# Shaping a nanobody against glycine cleavage system H protein

The target is glycine cleavage system H protein from Chromobacterium violaceum, and the binder is a 123-residue nanobody. All structures and binding outcomes here come from computation rather than experiment.

Target sequence: MSNIPAELKYVDSHEWLRLEADGSVTVGITAHAQELLGDIVFVELPKVGASLAKDEQAGVVESVKAASDVYCPIAGEVLAVNEELEGEPELANSDPYGDGWFFKIKPANAADLNGLMDAAAYAKEIGA

Starting nanobody: QVQLVESGGGLVQAGGSLRLSCAASESISSFHRIGWFRQAPGPEREFVATIRLSDGKLYYRNSVKGRFTISRDNAKNTVYLQMNNMKPEDTAVYYCAAMVFIDSNGKELEYYWGQGTQVTVSS

The predicted pose of the binder on its target:
């Protein structure tokens, strides 16, 4: 069964979002997503400074079995990307909620997080 | 049907160098990405180096940065991997891989893989 941290927000495309103390939002893929993909061998991350619309493609994650788009579930500006993940993509497998984070945004409106799934809703979505 | 043929593998001493080549059966400028993966004895192929062909951006695995260089010759439809200061942990089968989008929306990917070339680094 996938680990689903209680404090995060989730979407059905299997991204997680964490609201940080400074108001930024960190985005990554869930433990469930990395299980479906298998061993991850490449990631493509958004450009720092890009403005992303709600549900805009922000990047790509690839295993030897599959590729999946990574979306930005809420509108925002990219503040940072995880350069360590680009050079060590397997961090998304081993630590999806920690060192395997993908990118960080300044949300256009932090209240947009309120429309996303909490951990219980996401658990129901993936049949956990 | 894209075909990729690797060459240049072999045995090398630690600290030595090898250069791998990958010849493609069609123009490499038609691919989204092309580059190198490797598989040591064990579970999975790992990314080594790749070129995004739309803008020429280069990507390297952290453990090879500064030691390996990916390059291309579009006229020869060939991609190269120059491997310097080689270490025993670089021992693996090296695969050339190309990725293309197979749909008009850029959401479905197809990988083309070469047969692989063995690289062995001895101490």
């Amino acid at each position: 069964m996938s680990n689903i941290p209680a404090e995060l927000k989730y979407v059905d495309s299997h991204e997680w979002l964490r609201l940080e103390a400074d108001g930024s939002v960190t985005v990554g893929i869930t433990a469930h997503a990395q299980e479906l993909l298998g061993d991850i061998v490449f990631v493509e991350l958004p450009k720092v400074g890009a403005s992303l619309a709600k549900d805009e493609q922000a990047g790509v994650v690839e295993s030897v079995k599959a590729a999946s788009d990574v979306y930005c579930p809420i509108a925002g500006e990219v503040l940072a990307v995880n350069e360590e993940l680009e050079g060590e993509p397997e961090l998304a497998n081993s630590d999806p909620y920690g060192d395997g984070w993908f990118f960080k945004i300044k949300p256009a409106n932090a209240a947009d997080l309120n429309g996303l799934m909490d951990a219980a809703a996401y658990a129901k979505e993936i049949g956990a | 049907q894209v075909q990729l043929v690797e060459s240049g593998g072999g045995l090398v001493q630690a600290g030595g160098s090898l250069r791998l080549s990958c010849a493609a059966s069609e123009s490499i400028s038609s691919f989204h990405r092309i580059g190198w993966f490797r598989q040591a004895p064990g579970p999975e192929r790992e990314f080594v180096a790749t070129i995004r062909l739309s803008d020429g951006k280069l990507y390297y695995r952290n453990s090879v940065k500064g030691r390996f260089t990916i390059s291309r010759d579009n006229a020869k439809n060939t991609v190269y991997l120059q491997m310097n200061n080689m270490k025993p942990e670089d021992t693996a089968v090296y695969y050339c891989a190309a990725m293309v989008f197979i749909d008009s929306n850029g959401k479905e990917l197809e990988y083309y893989w070469g047969q692989g070339t063995q690289v062995t680094v001895s101490s």

Residues are numbered sequentially along each chain, with no antibody numbering scheme.

The starting design sits against an acidic surface with an exposed aromatic ring, target Phe42. Binder Arg33 (CDR1), Phe47 (framework), and Thr50 and Tyr59 (CDR2) gather around that ring. Binder Arg33, Arg52 and Arg61 form salt bridges with target Glu62, Glu44 and Glu90, respectively. From CDR3, Leu109 rests on target Glu62 and Ala67, and Tyr111 hydrogen-bonds to the same glutamate.

Each round mutates the current lead and is compared with it.

## Round 1: Arg33→Met + Arg52→Asn + Leu109→Val

The binding outlook for this combination is likely strongly negative. The model finds no reliable pose, so we reason from the old contacts. Neutral methionine and asparagine cannot replace the arginines' salt bridges to target Glu62 and Glu44, and valine has less reach than leucine. Lost charge pairing is a plausible cause, though no mutation is isolated.

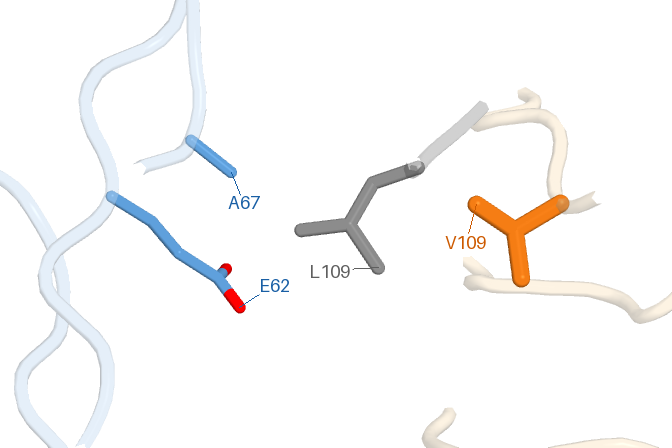
Leu109→Val beside target Glu62 and Ala67, with the old side chain gray, the new one orange and target residues blue. Each close-up shows one of several predicted models, with close polar atoms joined by dashes; the text goes by what most predictions agree on, which may be fewer bonds.

## Round 2: Arg33→Ala + Arg52→Gly + Tyr59→Leu

With these mutations, the modelled complex seems far more loosely bound. No dependable pose emerges. The same salt bridges are forfeited, and the side chains at binder positions 33 and 59, which covered target Phe42, both shrink.

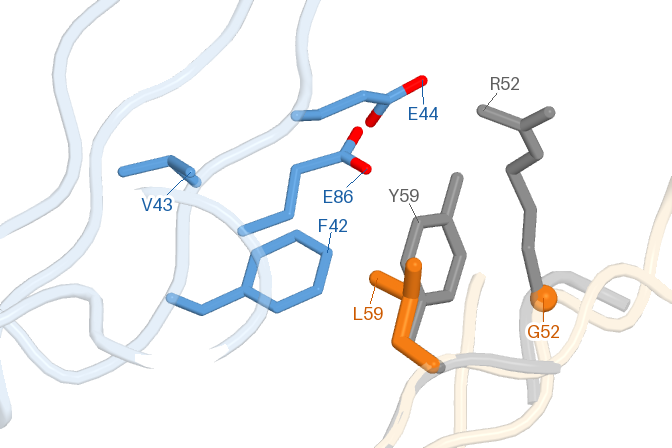
Tyr59→Leu and Arg52→Gly near target Phe42, Glu44 and Glu86.

## Round 3: Arg33→Asn

Adding this mutation alone is predicted to make binding much weaker. The binder's placement becomes uncertain. Arginine does double duty, laying its long side chain against target Phe42 while its charged tip meets Glu62. Short, neutral asparagine is presumably poor at both jobs.

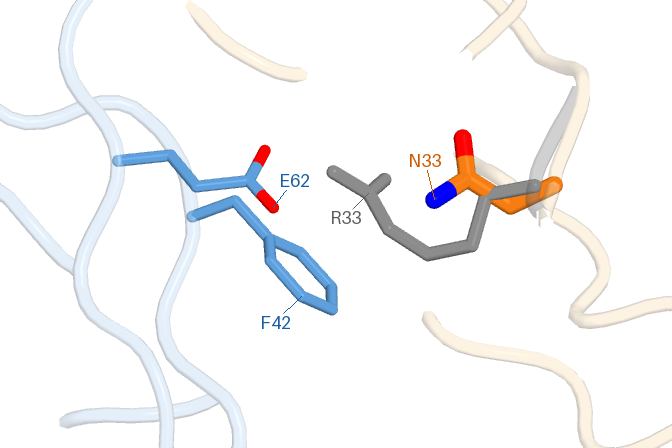
Arg33→Asn near target Phe42 and Glu62.

## Round 4: Arg33→Pro + Lys107→Leu + Leu109→Phe

Here, predicted binding worsens sharply. Again there is no trustworthy pose. Proline removes the charge at binder position 33 and constrains the backbone. In CDR3, Lys107 only grazed target Asp69 and Tyr71, while phenylalanine brings extra bulk to position 109. Losing Arg33 could suffice, so we learn little about the CDR3 mutations.

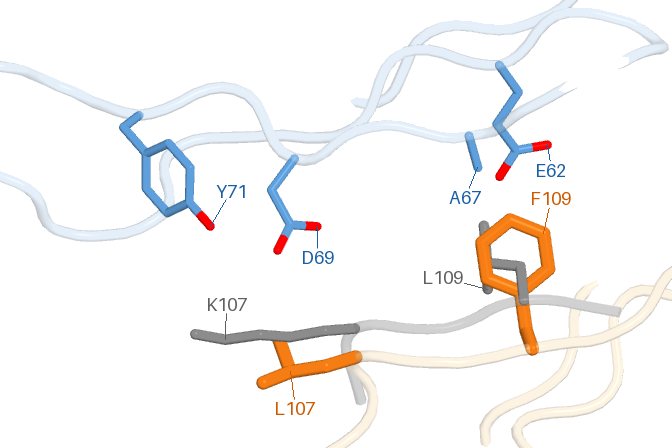
Leu109→Phe and Lys107→Leu near target Glu62, Ala67, Asp69 and Tyr71.

## Round 5: Arg52→Lys + Asn105→Glu + Lys107→Arg

The binding outlook is likely strongly positive, and this variant becomes the current lead. Binder Lys52 keeps the salt bridge to target Glu44 and also lies against that side chain. Arg107 makes a backbone-to-backbone hydrogen bond with target Ala67, whereas Glu105, like the asparagine before it, has no lasting contact.

Unmutated binder residues adjust too. Arg33 now also pairs with target Glu44, His32 touches Glu62, and Met99 meets Phe42 as Tyr59 leaves it. Better charge pairing may explain the gain, but the credit belongs to the set.

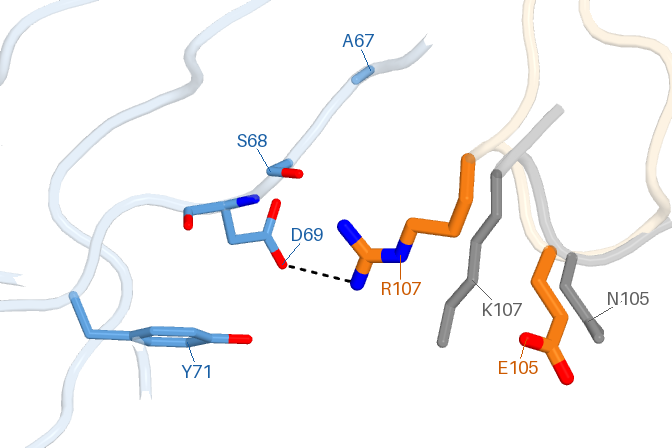
Lys107→Arg and Asn105→Glu with target Ala67, Ser68, Asp69 and Tyr71.

## Round 6: Arg33→Phe

With this substitution, the predicted complex seems much more loosely bound. The model cannot settle on a pose. A phenyl ring could in principle stack on target Phe42, but it offers no charge to Glu44 or Glu62. Hydrophobic bulk alone appears insufficient here.

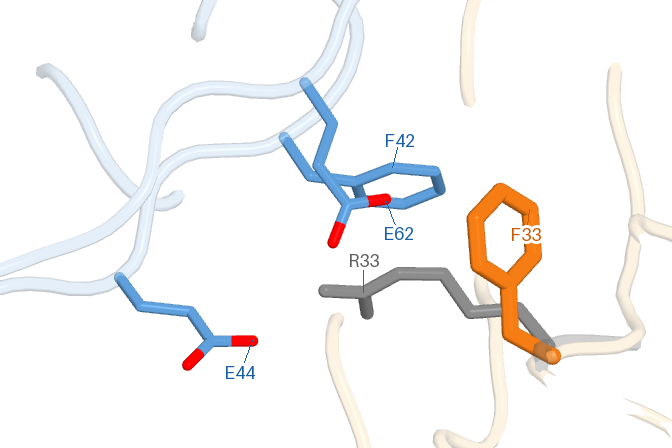
Arg33→Phe among target Phe42, Glu44 and Glu62.

## Round 7: Thr50→Val

Adding this mutation should make binding tighter, by prediction, and Val50 joins the current lead. Both residues contact target Phe42 and have nearly the same shape, but valine replaces a hydroxyl with a methyl, which probably suits the nonpolar ring better. Nearby, binder Lys57 gains a salt bridge to target Glu86, and Tyr59 settles against that glutamate.

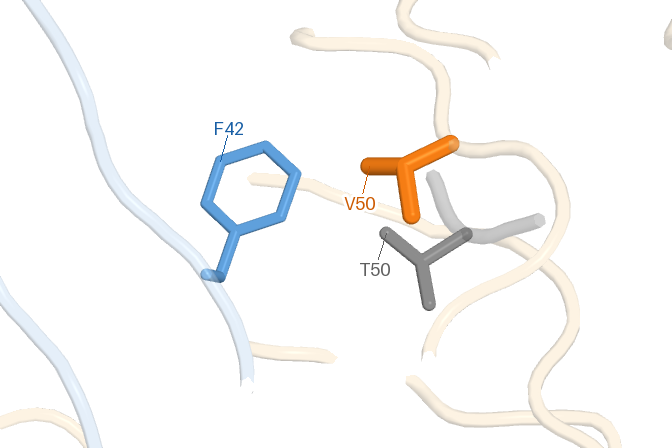
Thr50→Val beside target Phe42.

## Round 8: Arg33→Tyr + Tyr59→Asp + Tyr111→Trp

For this trio, computed binding worsens greatly. No credible pose remains. Binder position 33 loses its charge, and Asp59 puts a negative group where tyrosine lay against target Phe42 and Glu86, inviting repulsion. Trp111 lacks the hydroxyl tyrosine could offer target Glu62. Any of these may contribute.

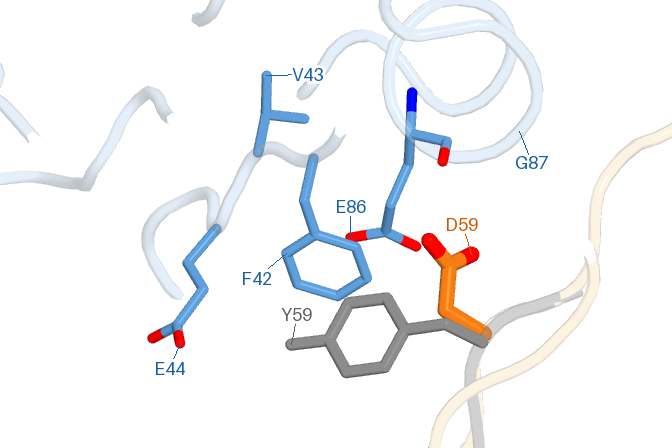
Tyr59→Asp near target Phe42, Glu44 and Glu86.

## Round 9: Tyr59→His

The binding outlook for this single mutation is likely very negative. The binder shifts, and His59 contacts target Val41, Phe42 and Pro89, leaving Glu86. Binder Arg33 loses its bridge to target Glu44 and hydrogen-bonds to the Ser63 backbone, while Lys52 gains contacts with Phe42 and Glu62.

Some like-charge encounters disappear, yet that does not compensate. Tyrosine may help hold the binder in a more favorable orientation.

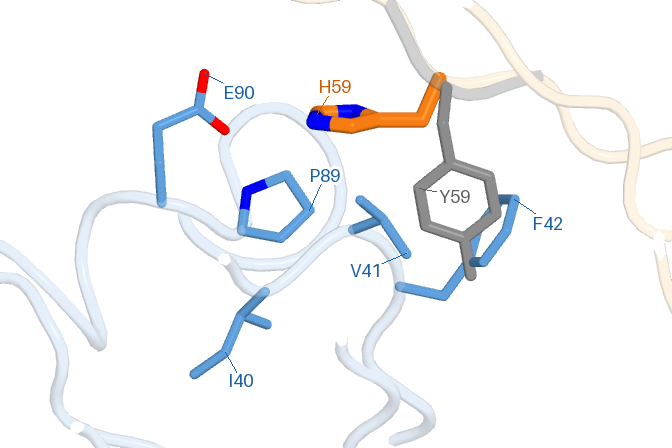
Tyr59→His with target Val41, Phe42 and Pro89.

## Round 10: His32→Asp + Arg33→Met + Lys57→Asn

With these mutations, the complex seems far more loosely bound in the model. Its pose is unresolved. The binder gives up the charges that paired with target Glu44, Glu62 and Glu86 from positions 33 and 57. It also adds an acid where His32 brushed target Glu44. Every change makes it less positive toward a negative surface.

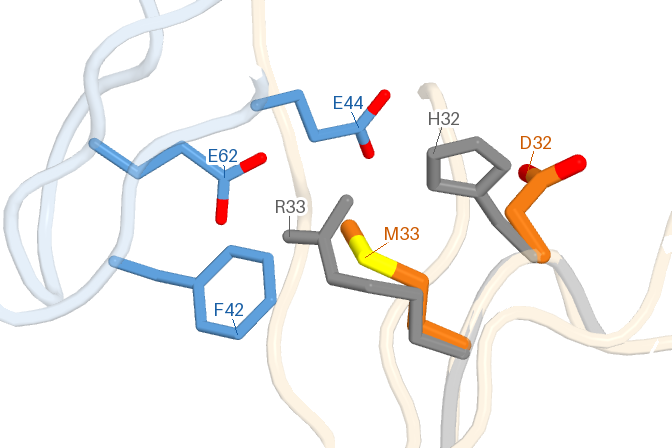
Arg33→Met and His32→Asp near target Phe42, Glu44 and Glu62.

## Round 11: Val50→Ile + Leu109→Met + Tyr111→Asp

Adding these mutations is expected to make binding weaker. Binder Met109 extends from target Glu62 along the Val64 to Ala67 stretch, and Asp111 trades tyrosine's hydrogen bond to Glu62 for a salt bridge with target Lys65.

However, Ile50 leaves target Phe42 and only skims Val41. Binder Phe47 also loses that ring, and Arg33 loses its bridge to target Glu44. Gains at the edge apparently fail to repay losses at the center.

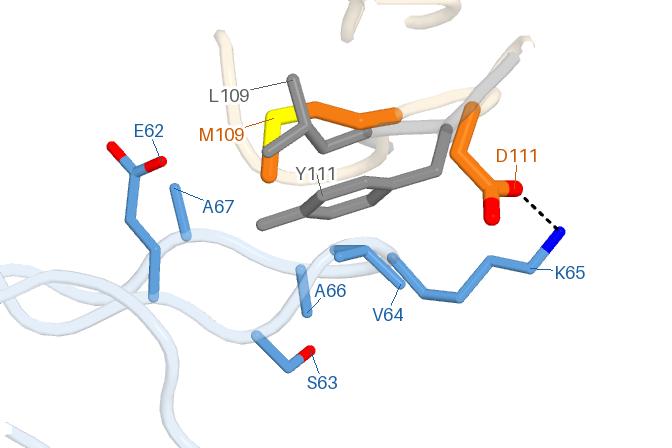
Leu109→Met and Tyr111→Asp along target Glu62 through Ala67.

## Round 12: Arg33→Lys + Tyr59→Lys + Leu109→Thr

In this case, predicted binding worsens markedly. Binder Lys33 keeps target Phe42 and Glu62 but misses Glu44. Lys59 still touches Phe42 and takes over the Glu86 salt bridge from binder Lys57. Thr109 exchanges contact with target Glu62 for hydrogen bonds to the backbone of Val64, Lys65 and Ala66, and Arg107 pairs with target Asp69.

The contacts do not fully explain so large a drop. A pose does survive, hinting that positive charge at position 33 helps locate the binder.

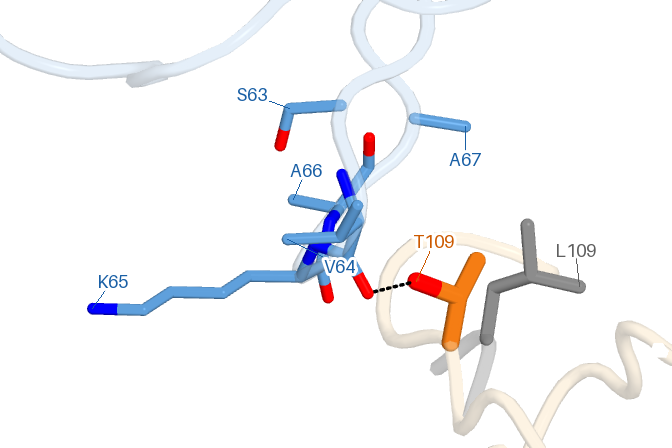
Leu109→Thr beside target Val64, Lys65 and Ala66.

## Round 13: Val50→Thr + Lys52→Arg + Glu105→Pro

The binding outlook is likely negative. Restored to threonine, binder position 50 no longer holds target Phe42. Arg52 keeps the salt bridge to target Glu44 without lysine's close packing, and Arg33 loses its bridge there. The contacts of binder Lys57 and Tyr59 with target Glu86 vanish, mirroring round 7. Position 105 stays out of steady contact.

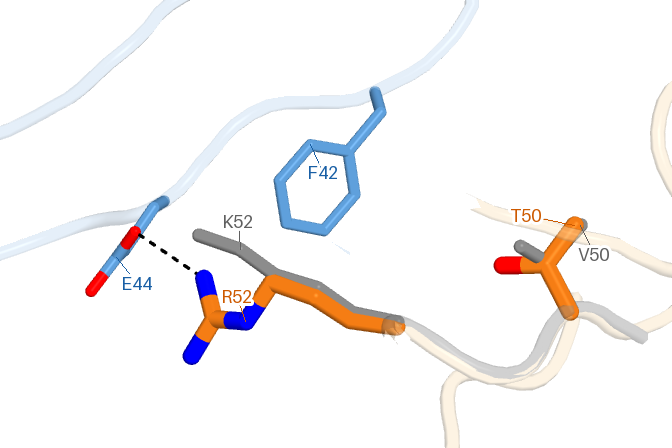
Lys52→Arg and Val50→Thr near target Phe42 and Glu44.

## Round 14: Phe31→Leu + Leu53→Ile + Met99→Ile

With these mutations, the modelled complex seems much more tightly bound, and the variant becomes the current lead. In CDR3, Met99 no longer had a steady contact, whereas Ile99 sits against target Phe42. A stiffer, branched side chain may fill that space better. Positions 31 and 53 make no consistent contact before or after, but indirect contributions cannot be excluded.

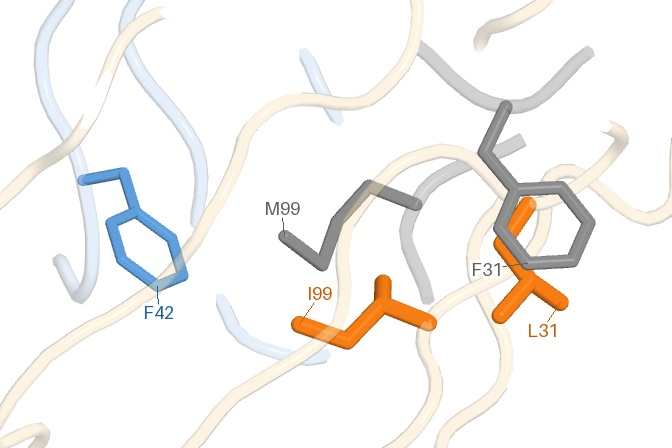
Met99→Ile and Phe31→Leu with target Phe42.

## Round 15: Tyr59→Pro + Ile99→Val + Gly106→Phe

Adding these mutations should make predicted binding far weaker. Binder Pro59 touches target Phe42 instead of Glu86, and Lys57 loses its salt bridge. The shorter Val99 falls away from Phe42, as does binder Phe37, while His32 loses a hydrogen bond to target Glu62. Phe106 finds no stable partner where glycine brushed target Ala67, although Leu109 gains that contact. Thinner packing around Phe42 is one plausible cause.

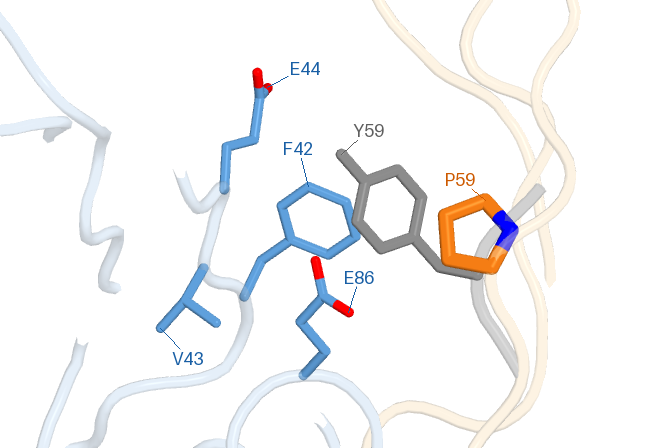
Tyr59→Pro near target Phe42, Glu44 and Glu86.

## The resulting design

The best design comes from round 14. It carries Phe31→Leu + Thr50→Val + Arg52→Lys + Leu53→Ile + Met99→Ile + Asn105→Glu + Lys107→Arg. It is predicted to bind far better than the start, with a confidently modelled interface.

Final nanobody: QVQLVESGGGLVQAGGSLRLSCAASESISSLHRIGWFRQAPGPEREFVAVIKISDGKLYYRNSVKGRFTISRDNAKNTVYLQMNNMKPEDTAVYYCAAIVFIDSEGRELEYYWGQGTQVTVSS

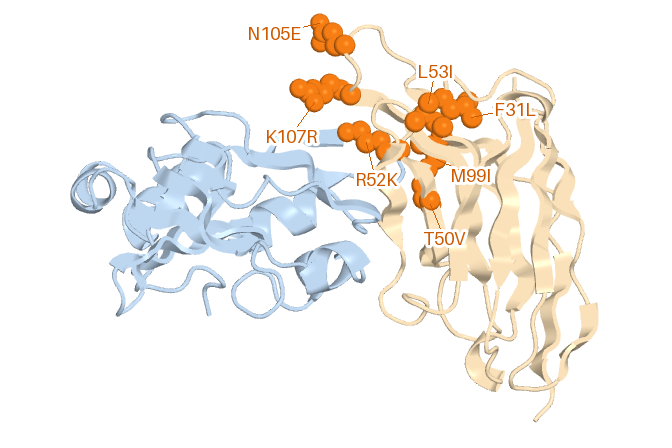
The final complex, with the target pale blue, the binder pale orange and side chains that differ from the start as orange spheres.

## What this target wants from a binder

The predictions favor a snug nonpolar pocket around target Phe42, built from binder Phe37, Phe47, Val50 and Ile99 and flanked by Arg33. Valine's advantage over threonine at position 50 is shown in isolation, while Ile99 is supported only in combinations.

Around that pocket, they favor positive side chains facing the target's acids. Binder Arg33 pairs with target Glu44 and Glu62, Lys52 with Glu44, Lys57 with Glu86, Arg61 with Glu90, and Arg107 with Asp69. Binder Tyr59 rests on target Glu86, and backbone hydrogen bonds from Asn62, Arg107 and Leu109 secure the edges.

Above all, the predictions argue against replacing binder Arg33 or Tyr59, since every variant that does so fares much worse. They also discourage stripping positive charge from the interface, or giving up packing on target Phe42 for extra contacts at the rim.